Nanobody changes against a bacterial UspA domain-containing protein

The target is a bacterial UspA domain-containing protein, possibly a single domain of it: MRILVGVDGSDPAQRAARHAFALASRLADSVTLVHVLPPPPVLSEPAVVPNMAELERHVYESGKAILDKLAGEGRAKGVQVETQILSGPAAEVLAEAARADDVEMVTVGSRGRTLVGSILLGGTSHRLVHICKKPVLIVH

The starting binder is this nanobody, numbered sequentially: EVKLVESGGGLVQPGGSLRLSCAASGSSSVFFSMGWYRQTPGKQRDLVADIRIFGSTKYGDSVKGRFTISRDNTKNTVYLQMNSLKPEDTAVYYCYGSNLGETPYWGQGTQVTVSS

Backbone model:
């Protein structure tokens, strides 16, 4: 069995990954860290994004760096960790990945809190709760 | 193990069209770049087309304006639409997928023959 973790480099996502490592250690599960890149821009106006090649490299390298750092942390704790870079709308991509029979749950960070003390879910975590068919753990 | 599976090659008349597909199986991550090279006997492989994760493209000079590369990142699949085919386009077409800092993966090749 494995736990999926959606990571984007934010503090809540890092806390979500670390929580998933602790759970996986106790359950003898593995962890798959997933970073979802945005879908490609619409190409009808390519002049809008000058130097697309540099943007593509930066975004890809940034995502790989996020995954490598957190994977190193999990492995240092004795957890089996795999990493994935995927592309598309983040909640839909994570929900689809969670359909695999060996996925026990999906863990994501929240994006913030409301001004009145209630927890406001970020766009990805909010949508994931509505569409994912596996247990979803949201970590603050 | 990553495996690239090509399809769509064959025999076509000059001026005709073909569409090549290449799907990555066994891969858990999307490739940074995907594309096609081609090779004729006695010559080195030449770039046909390359497409990156956000759709940046590069074409070989001899196919520019006639070929269009595209990709579907959710399927980790690359396509090559080949229009206005000429006898000079006859070659083995090799799909590839590449991640930054890693050796590219290559397909086994598919024959395209343009002849009357």
């Amino acid at each position: 069995m494995r736990i999926l973790v959606g990571v984007d480099g934010s503090d809540p996502a890092q806390r979500a990954a670390r929580h998933a490592f602790a759970l996986a250690s106790r359950l003898a599960d593995s962890v798959t860290l997933v970073h979802v890149l945005p879908p490609p821009p619409v190409l009808s106006e390519p002049a809008v994004v000058p130097n697309m090649a540099e943007l593509e490299r930066h975004v890809y390298e940034s995502g790989k760096a996020i995954l490598d750092k957190l994977a190193g942390e999990g492995r240092a704790k004795g957890v089996q960790v795999e990493t994935q870079i995927l592309s598309g709308p983040a909640a839909e991509v994570l929900a689809e990945a969670a359909r695999a029979d060996d996925v026990e749950m999906v863990t994501v960070g929240s994006r913030g809190r409301t001004l009145v003390g209630s927890i406001l879910l970020g766009g990805t975590s909010h949508r994931l709760v509505h569409i994912c068919k596996k247990p979803v753990l949201i970590v603050h | 193990e990553v495996k690239l599976v090509e399809s769509g090659g064959g025999l076509v008349q000059p001026g005709g069209s073909l569409r090549l597909s290449c799907a990555a199986s066994g891969s858990s991550s999307v490739f940074f770049s995907m594309g096609w090279y081609r090779q004729t006997p006695g010559k080195q492989r030449d770039l046909v087309a390359d497409i990156r994760i956000f759709g940046s493209t590069k074409y070989g000079d001899s196919v520019k304006g006639r070929f269009t590369i595209s990709r579907d990142n959710t399927k980790n699949t690359v396509y090559l639409q080949m229009n206005s085919l000429k006898p000079e386009d006859t070659a083995v077409y090799y799909c590839y997928g590449s991640n930054l800092g890693e050796t590219p993966y290559w397909g086994q090749g598919t024959q395209v023959t343009v002849s009357s």

All structures and outcomes here are computed rather than measured, with each effect judged by comparing predicted interfaces.

Trial 1 makes F54->S + G55->S in CDR2 of the starting design, our initial reference. Binder F54 lies among target P40, P41, M52, L55, E56 and V59, and the backbones of both changed residues hydrogen bond to target E56. Predicted binding is about unchanged, and the changes are not kept. The nanobody docks differently, with S54 against target E96 and R99 and S55 making no steady contact, so this says little about serine at the original site.

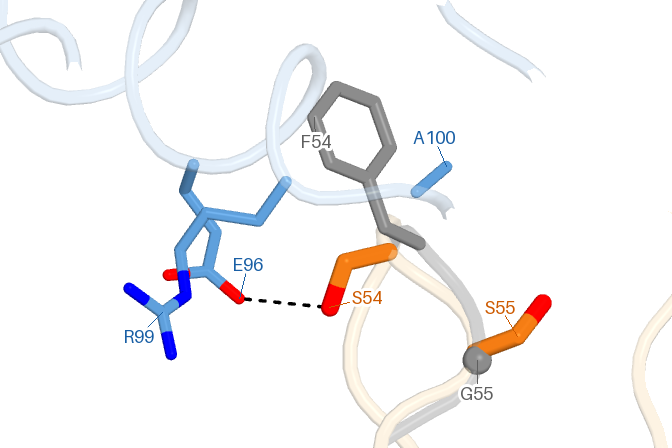
F54->S + G55->S near target E96, R99 and A100, with the old binder overlaid on the new pose (old side chains gray, new ones orange, target residues blue). Each close-up shows one of several predicted models, with close polar atoms joined by dashes; a bond that most other predictions lack is treated as absent in the text.

Trial 2 pairs F54->S + N99->R, replacing the same ring and a CDR3 asparagine that hydrogen bonds to target Y60. This is expected to be a much weaker binder. No reliable docking emerges. Serine probably cannot cover the hydrophobic patch under the ring, though the arginine may contribute.

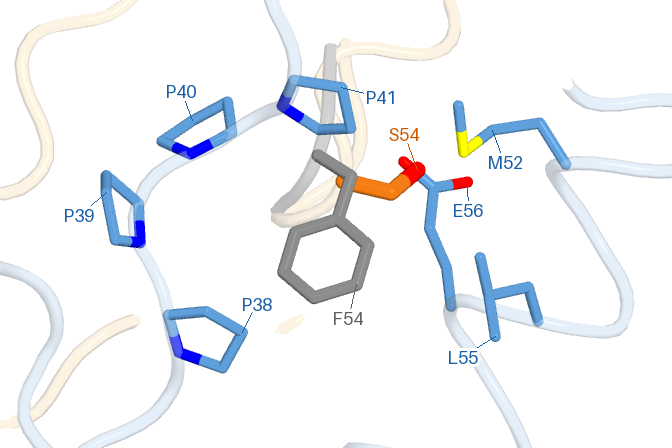
F54->S overlaid on the reference pose, near target P40, P41, M52 and E56.

Trial 3 is S29->L + F54->S. Binder S29, in CDR1, touches target I85 and hydrogen bonds to its backbone. Predicted binding is sharply reduced, again without a dependable pose. The serine at binder position 54 is a shared suspect with trial 2, but neither trial isolates it.

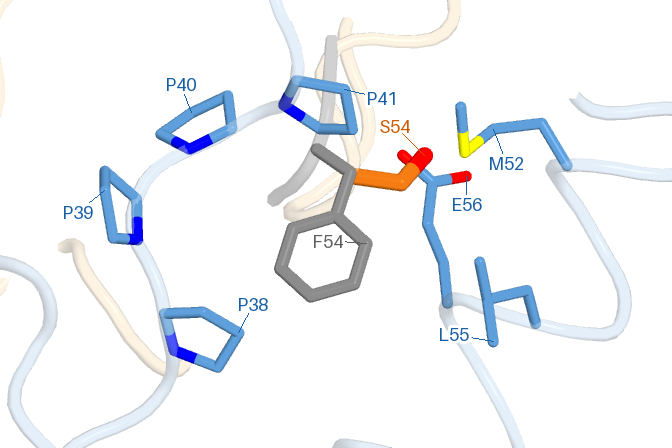
F54->S placed in the reference pose, beside target P40, M52, L55 and E56.

Trial 4 makes F54->L alone, replacing the ring that sits between the target's proline-rich loop and helix. The change is predicted to be helpful and becomes the reference. Binder L54 still touches target M52, L55 and E56 and keeps the backbone bond to E56, while giving up the prolines and V59. A smaller hydrophobic side chain may fit more comfortably, although the contacts alone do not explain the gain.

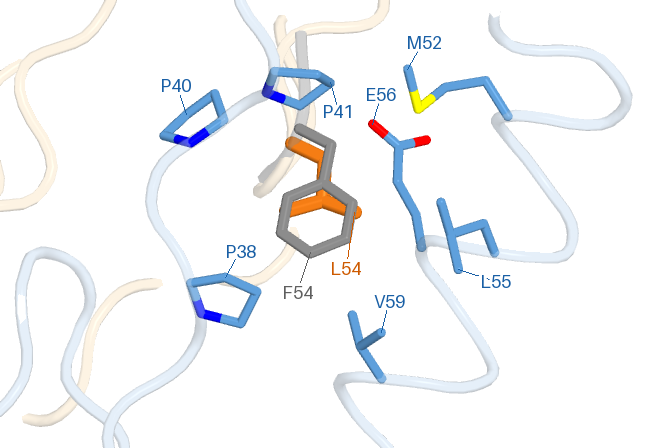
F54->L among target P40, P41, M52, L55, E56 and V59.

Trial 5 tries I53->V + L100->N. Binder I53 touches target L37 and E56, while L100 in CDR3 rests on target R57, Y60 and E61. The pair is predicted to be harmless but is not adopted. V53 retains target L37, and N100 has no consistent partner. New hydrogen bonds from binder S28 and V30 to target Q84 and Y60, respectively, may offset the loss, as may binder L54 reaching target P40.

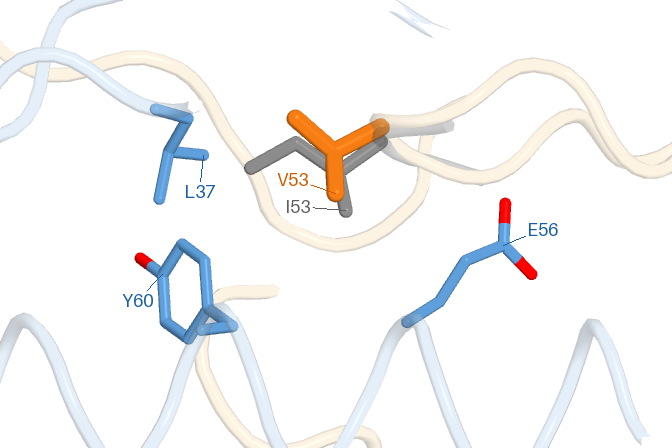
I53->V beside target L37, E56 and Y60.

Trial 6, L54->I + L100->W, replaces two leucines that lie against the target helix, near M52 and Y60 respectively. Predicted binding is greatly reduced, and the nanobody has no convincing placement. Isoleucine branches next to the backbone and tryptophan is bulky, so either could fit poorly.

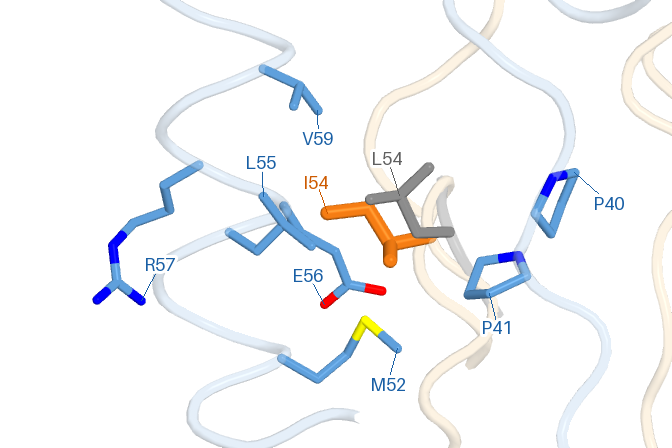
L54->I overlaid on the reference pose, near target M52, L55 and E56.

Trial 7 is V30->G. Binder V30 pairs backbone to backbone with target I85, in a strand, and nestles against I85 and L86. The result is expected to be a weaker binder. The pose shifts, G30 only grazes the target, binder S29 loses target I85, and binder I53 loses target E56. Valine likely supplies both hydrophobic contact and the stiffness that holds CDR1 along the strand.

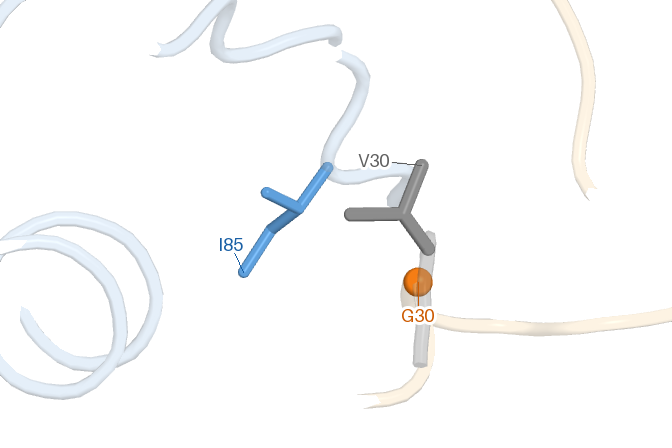
V30->G at target I85, with the old binder overlaid on the new pose.

Trial 8 makes R52->N. Binder R52 lies against target E56, but also near the like charge of target R57. The change is predicted to be very harmful, leaving no trustworthy pose. Removing the repulsion is evidently not enough, perhaps because short, polar asparagine cannot replace arginine's hydrocarbon stem.

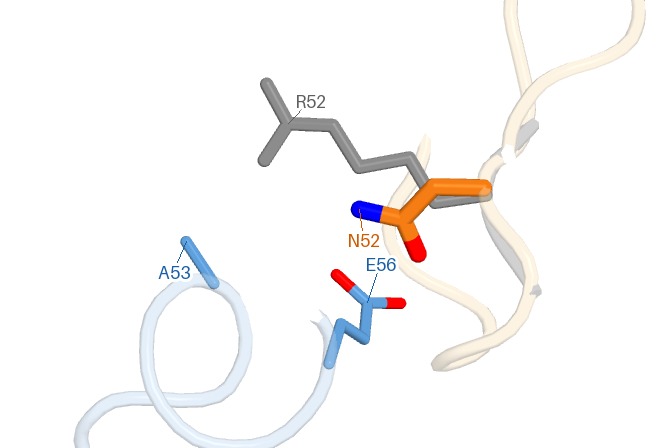
R52->N placed in the reference pose, beside target A53 and E56.

Trial 9 combines R52->E + I53->V, at two residues that both touch target E56. A far weaker binder is expected, and the docking is unresolved. Since the valine was tolerated in trial 5, glutamate is the likelier cause, plausibly through repulsion from target E56.

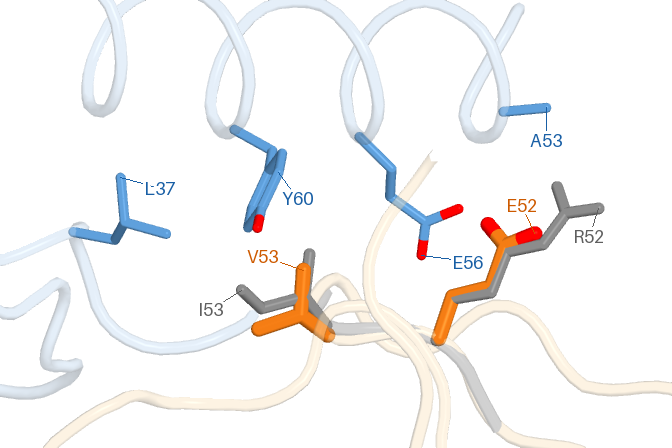
R52->E + I53->V overlaid on the reference pose, near target L37, A53, E56 and Y60.

Trial 10 is S27->A + L54->P. Binder S27 hydrogen bonds to target Q84, and L54 meets the helix with both side chain and backbone. Predicted binding is steeply reduced, with no settled pose. Proline lacks the amide hydrogen needed to donate a bond to target E56 and may distort CDR2, though losing the serine hydroxyl could also matter.

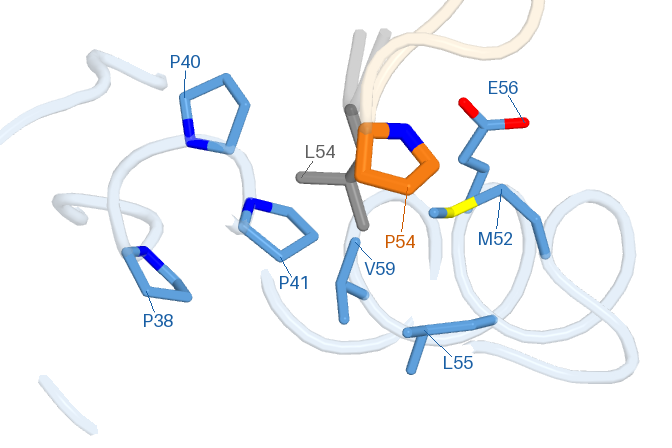
L54->P placed in the reference pose, among target P40, M52, L55 and E56.

Trial 11 makes R52->L + I53->V, again replacing two neighbors of target E56. Predicted binding is improved, and both changes join L54 in the reference. Binder L52 touches target A53 and E56, while V53 touches target L37 and bonds to E56 through its backbone. CDR1 gains contacts with target Q84 and Y60, although binder L54 and N99 lose some packing. Leucine probably preserves the nonpolar bulk of arginine without putting a positive charge near target R57, but it is not tested alone.

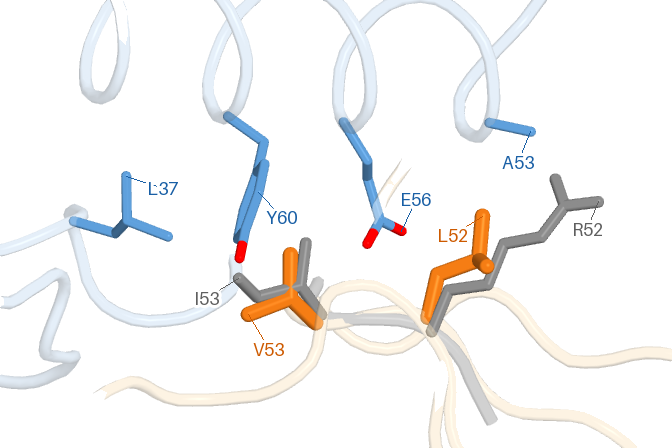
R52->L + I53->V beside target L37, A53, E56 and Y60.

Trial 12 tries G55->Y + L100->I. The glycine backbone bonds to target E56, and the leucine covers target R57, Y60 and E61. Predicted binding is essentially unchanged, so the reference stays. I100 keeps the same partners, while Y55 and binder L54 reach target P40. That added contact may balance the lost backbone bonds from binder position 55 to target E56 and from binder V30 to target Y60.

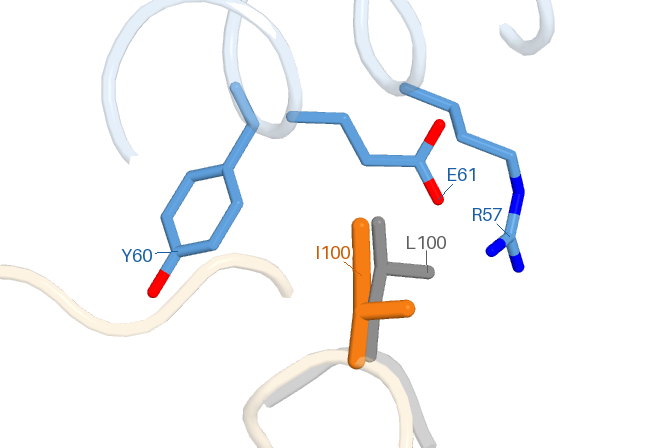
L100->I against target R57, Y60 and E61.

Trial 13 is L52->A + L100->F. The first leucine contacts target A53 and E56, the second target R57, Y60 and E61. Together the changes are predicted to be very harmful. A52 hardly reaches E56, and F100 loses Y60. Alanine looks too small, echoing the asparagine result, but the phenylalanine may share responsibility.

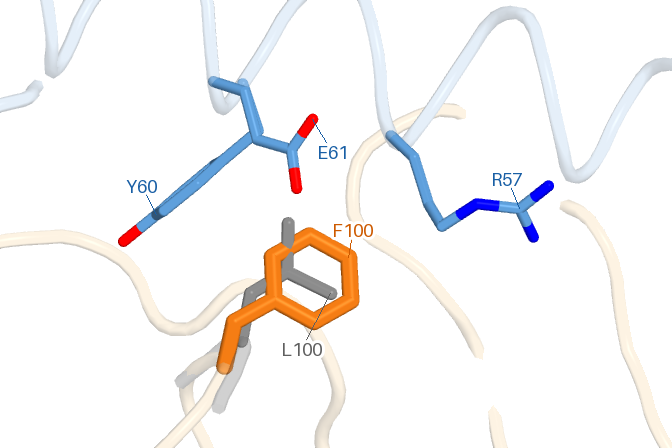
L100->F near target R57, Y60 and E61.

Trial 14 makes F32->I in CDR1, where the ring spans target E56, R57 and Y60. This is expected to be a much weaker binder. I32 reaches only Y60, and binder L100 also loses target R57. The broad ring seems to cover the helix and support neighboring contacts in a way isoleucine cannot.

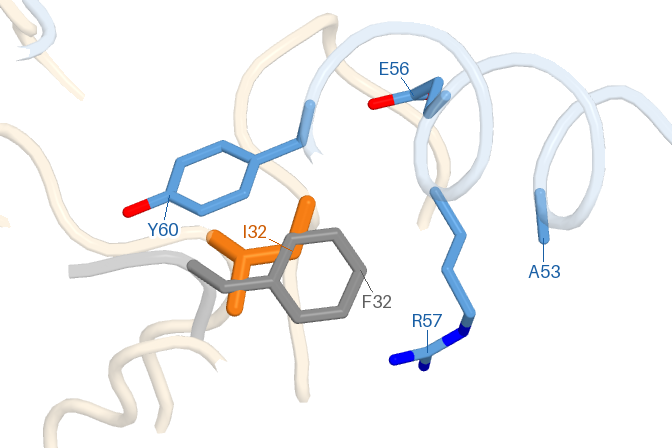
F32->I beside target A53, E56, R57 and Y60.

Trial 15 combines S28->L + L100->D. The serine touches target Q84, and the leucine lies across target R57, Y60 and E61. The pair is predicted to be harmless, with no clear gain, and is dropped. L28 keeps Q84 and adds a backbone bond to it. D100 forms a salt bridge with target R57 but sits near target E61, so attraction and repulsion may cancel.

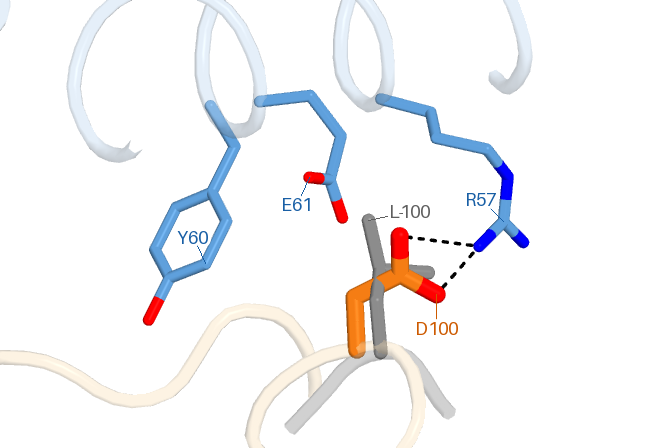
L100->D near target R57, Y60 and E61.

Trial 16 is S56->T + N99->F. Binder S56 hydrogen bonds to target E56 through both backbone and hydroxyl, and N99 bonds to target Y60. The variant is expected to be a stronger binder and becomes the reference. T56 preserves the bonds to E56 and adds contact with target M52, whereas F99 merely brushes Y60. Threonine's extra methyl is the more visible explanation, but the two changes are not separated.

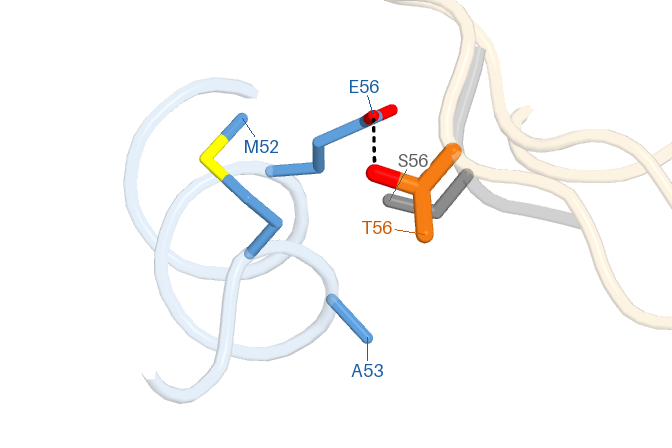
S56->T beside target M52, A53 and E56.

Trial 17 makes L54->V. In this reference the leucine touches target L37 and E56 and retains its backbone bond to E56. Predicted binding is greatly reduced, and no reliable pose remains. Valine is hydrophobic too, so its shorter reach or its branching next to the backbone, shared with isoleucine in trial 6, is the likely problem.

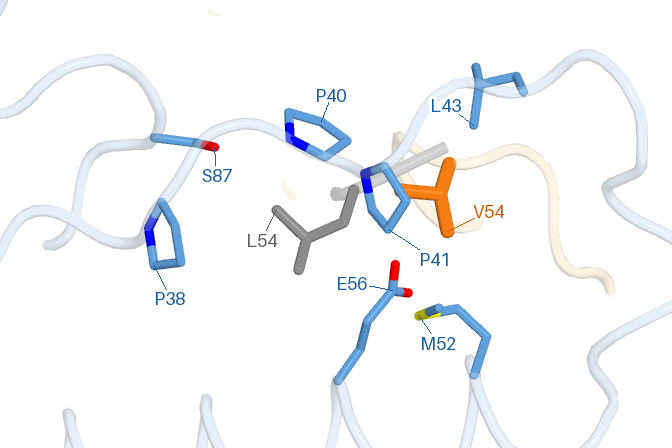
L54->V with target P38, P40, M52 and E56.

Trial 18, L54->K, replaces that same leucine beside target L37 and E56. It is predicted to be very harmful, with the docking left uncertain. Lysine could in principle pair with E56, but burying its charge in this largely nonpolar spot probably costs more than it returns.

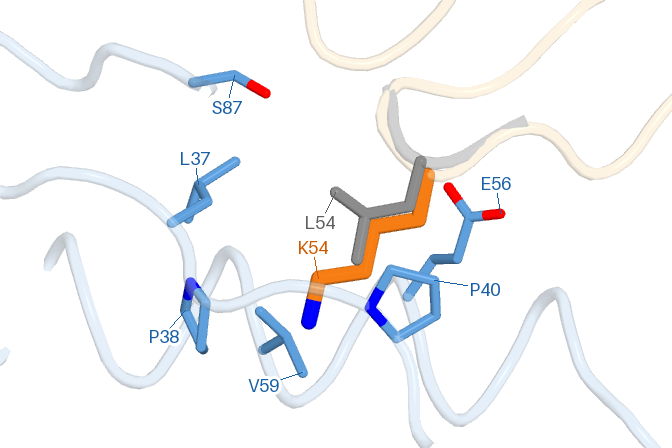
L54->K overlaid on the reference pose, near target L37, P40, E56 and V59.

The best design is the one from trial 16, carrying R52->L + I53->V + F54->L + S56->T + N99->F. It is expected to be a much stronger binder than the start, and its sequence is: EVKLVESGGGLVQPGGSLRLSCAASGSSSVFFSMGWYRQTPGKQRDLVADILVLGTTKYGDSVKGRFTISRDNTKNTVYLQMNSLKPEDTAVYYCYGSFLGETPYWGQGTQVTVSS

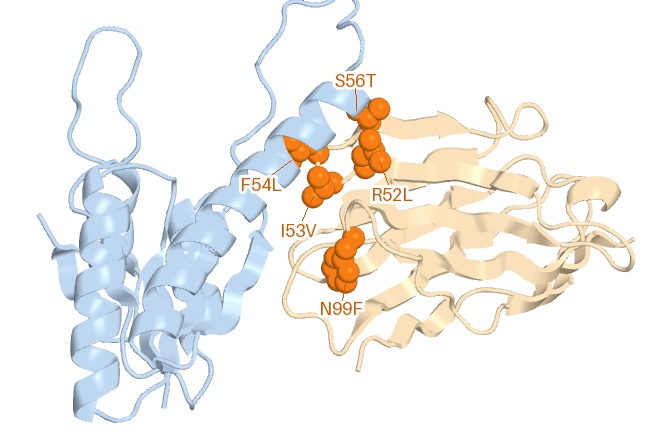
The final complex, with the target pale blue, the binder pale orange and the changed side chains as orange spheres.

The predictions favor a binder that surrounds target E56 with hydrogen bonds from CDR2 positions 53 to 56 and covers the nearby surface with well-fitted nonpolar side chains. At binder position 54, leucine does best and phenylalanine is workable. Valine and lysine are to be avoided, while serine, isoleucine and proline are suspect from paired changes. Position 52 appears to favor leucine, with arginine serviceable, over short or acidic residues. Position 53 accepts valine or isoleucine, and a small hydroxyl side chain suits position 56.

In CDR1, the predictions favor keeping the F32 ring on the target helix and V30, alongside S29, on the strand at target I85, where glycine is a poor substitute for the valine. CDR3 looks more forgiving. The hydrogen bond from binder position 99 can be spared in the best design, and position 100 accepts isoleucine, asparagine or aspartate in the pairs tried, though large aromatics there appear only in designs predicted to bind far more weakly.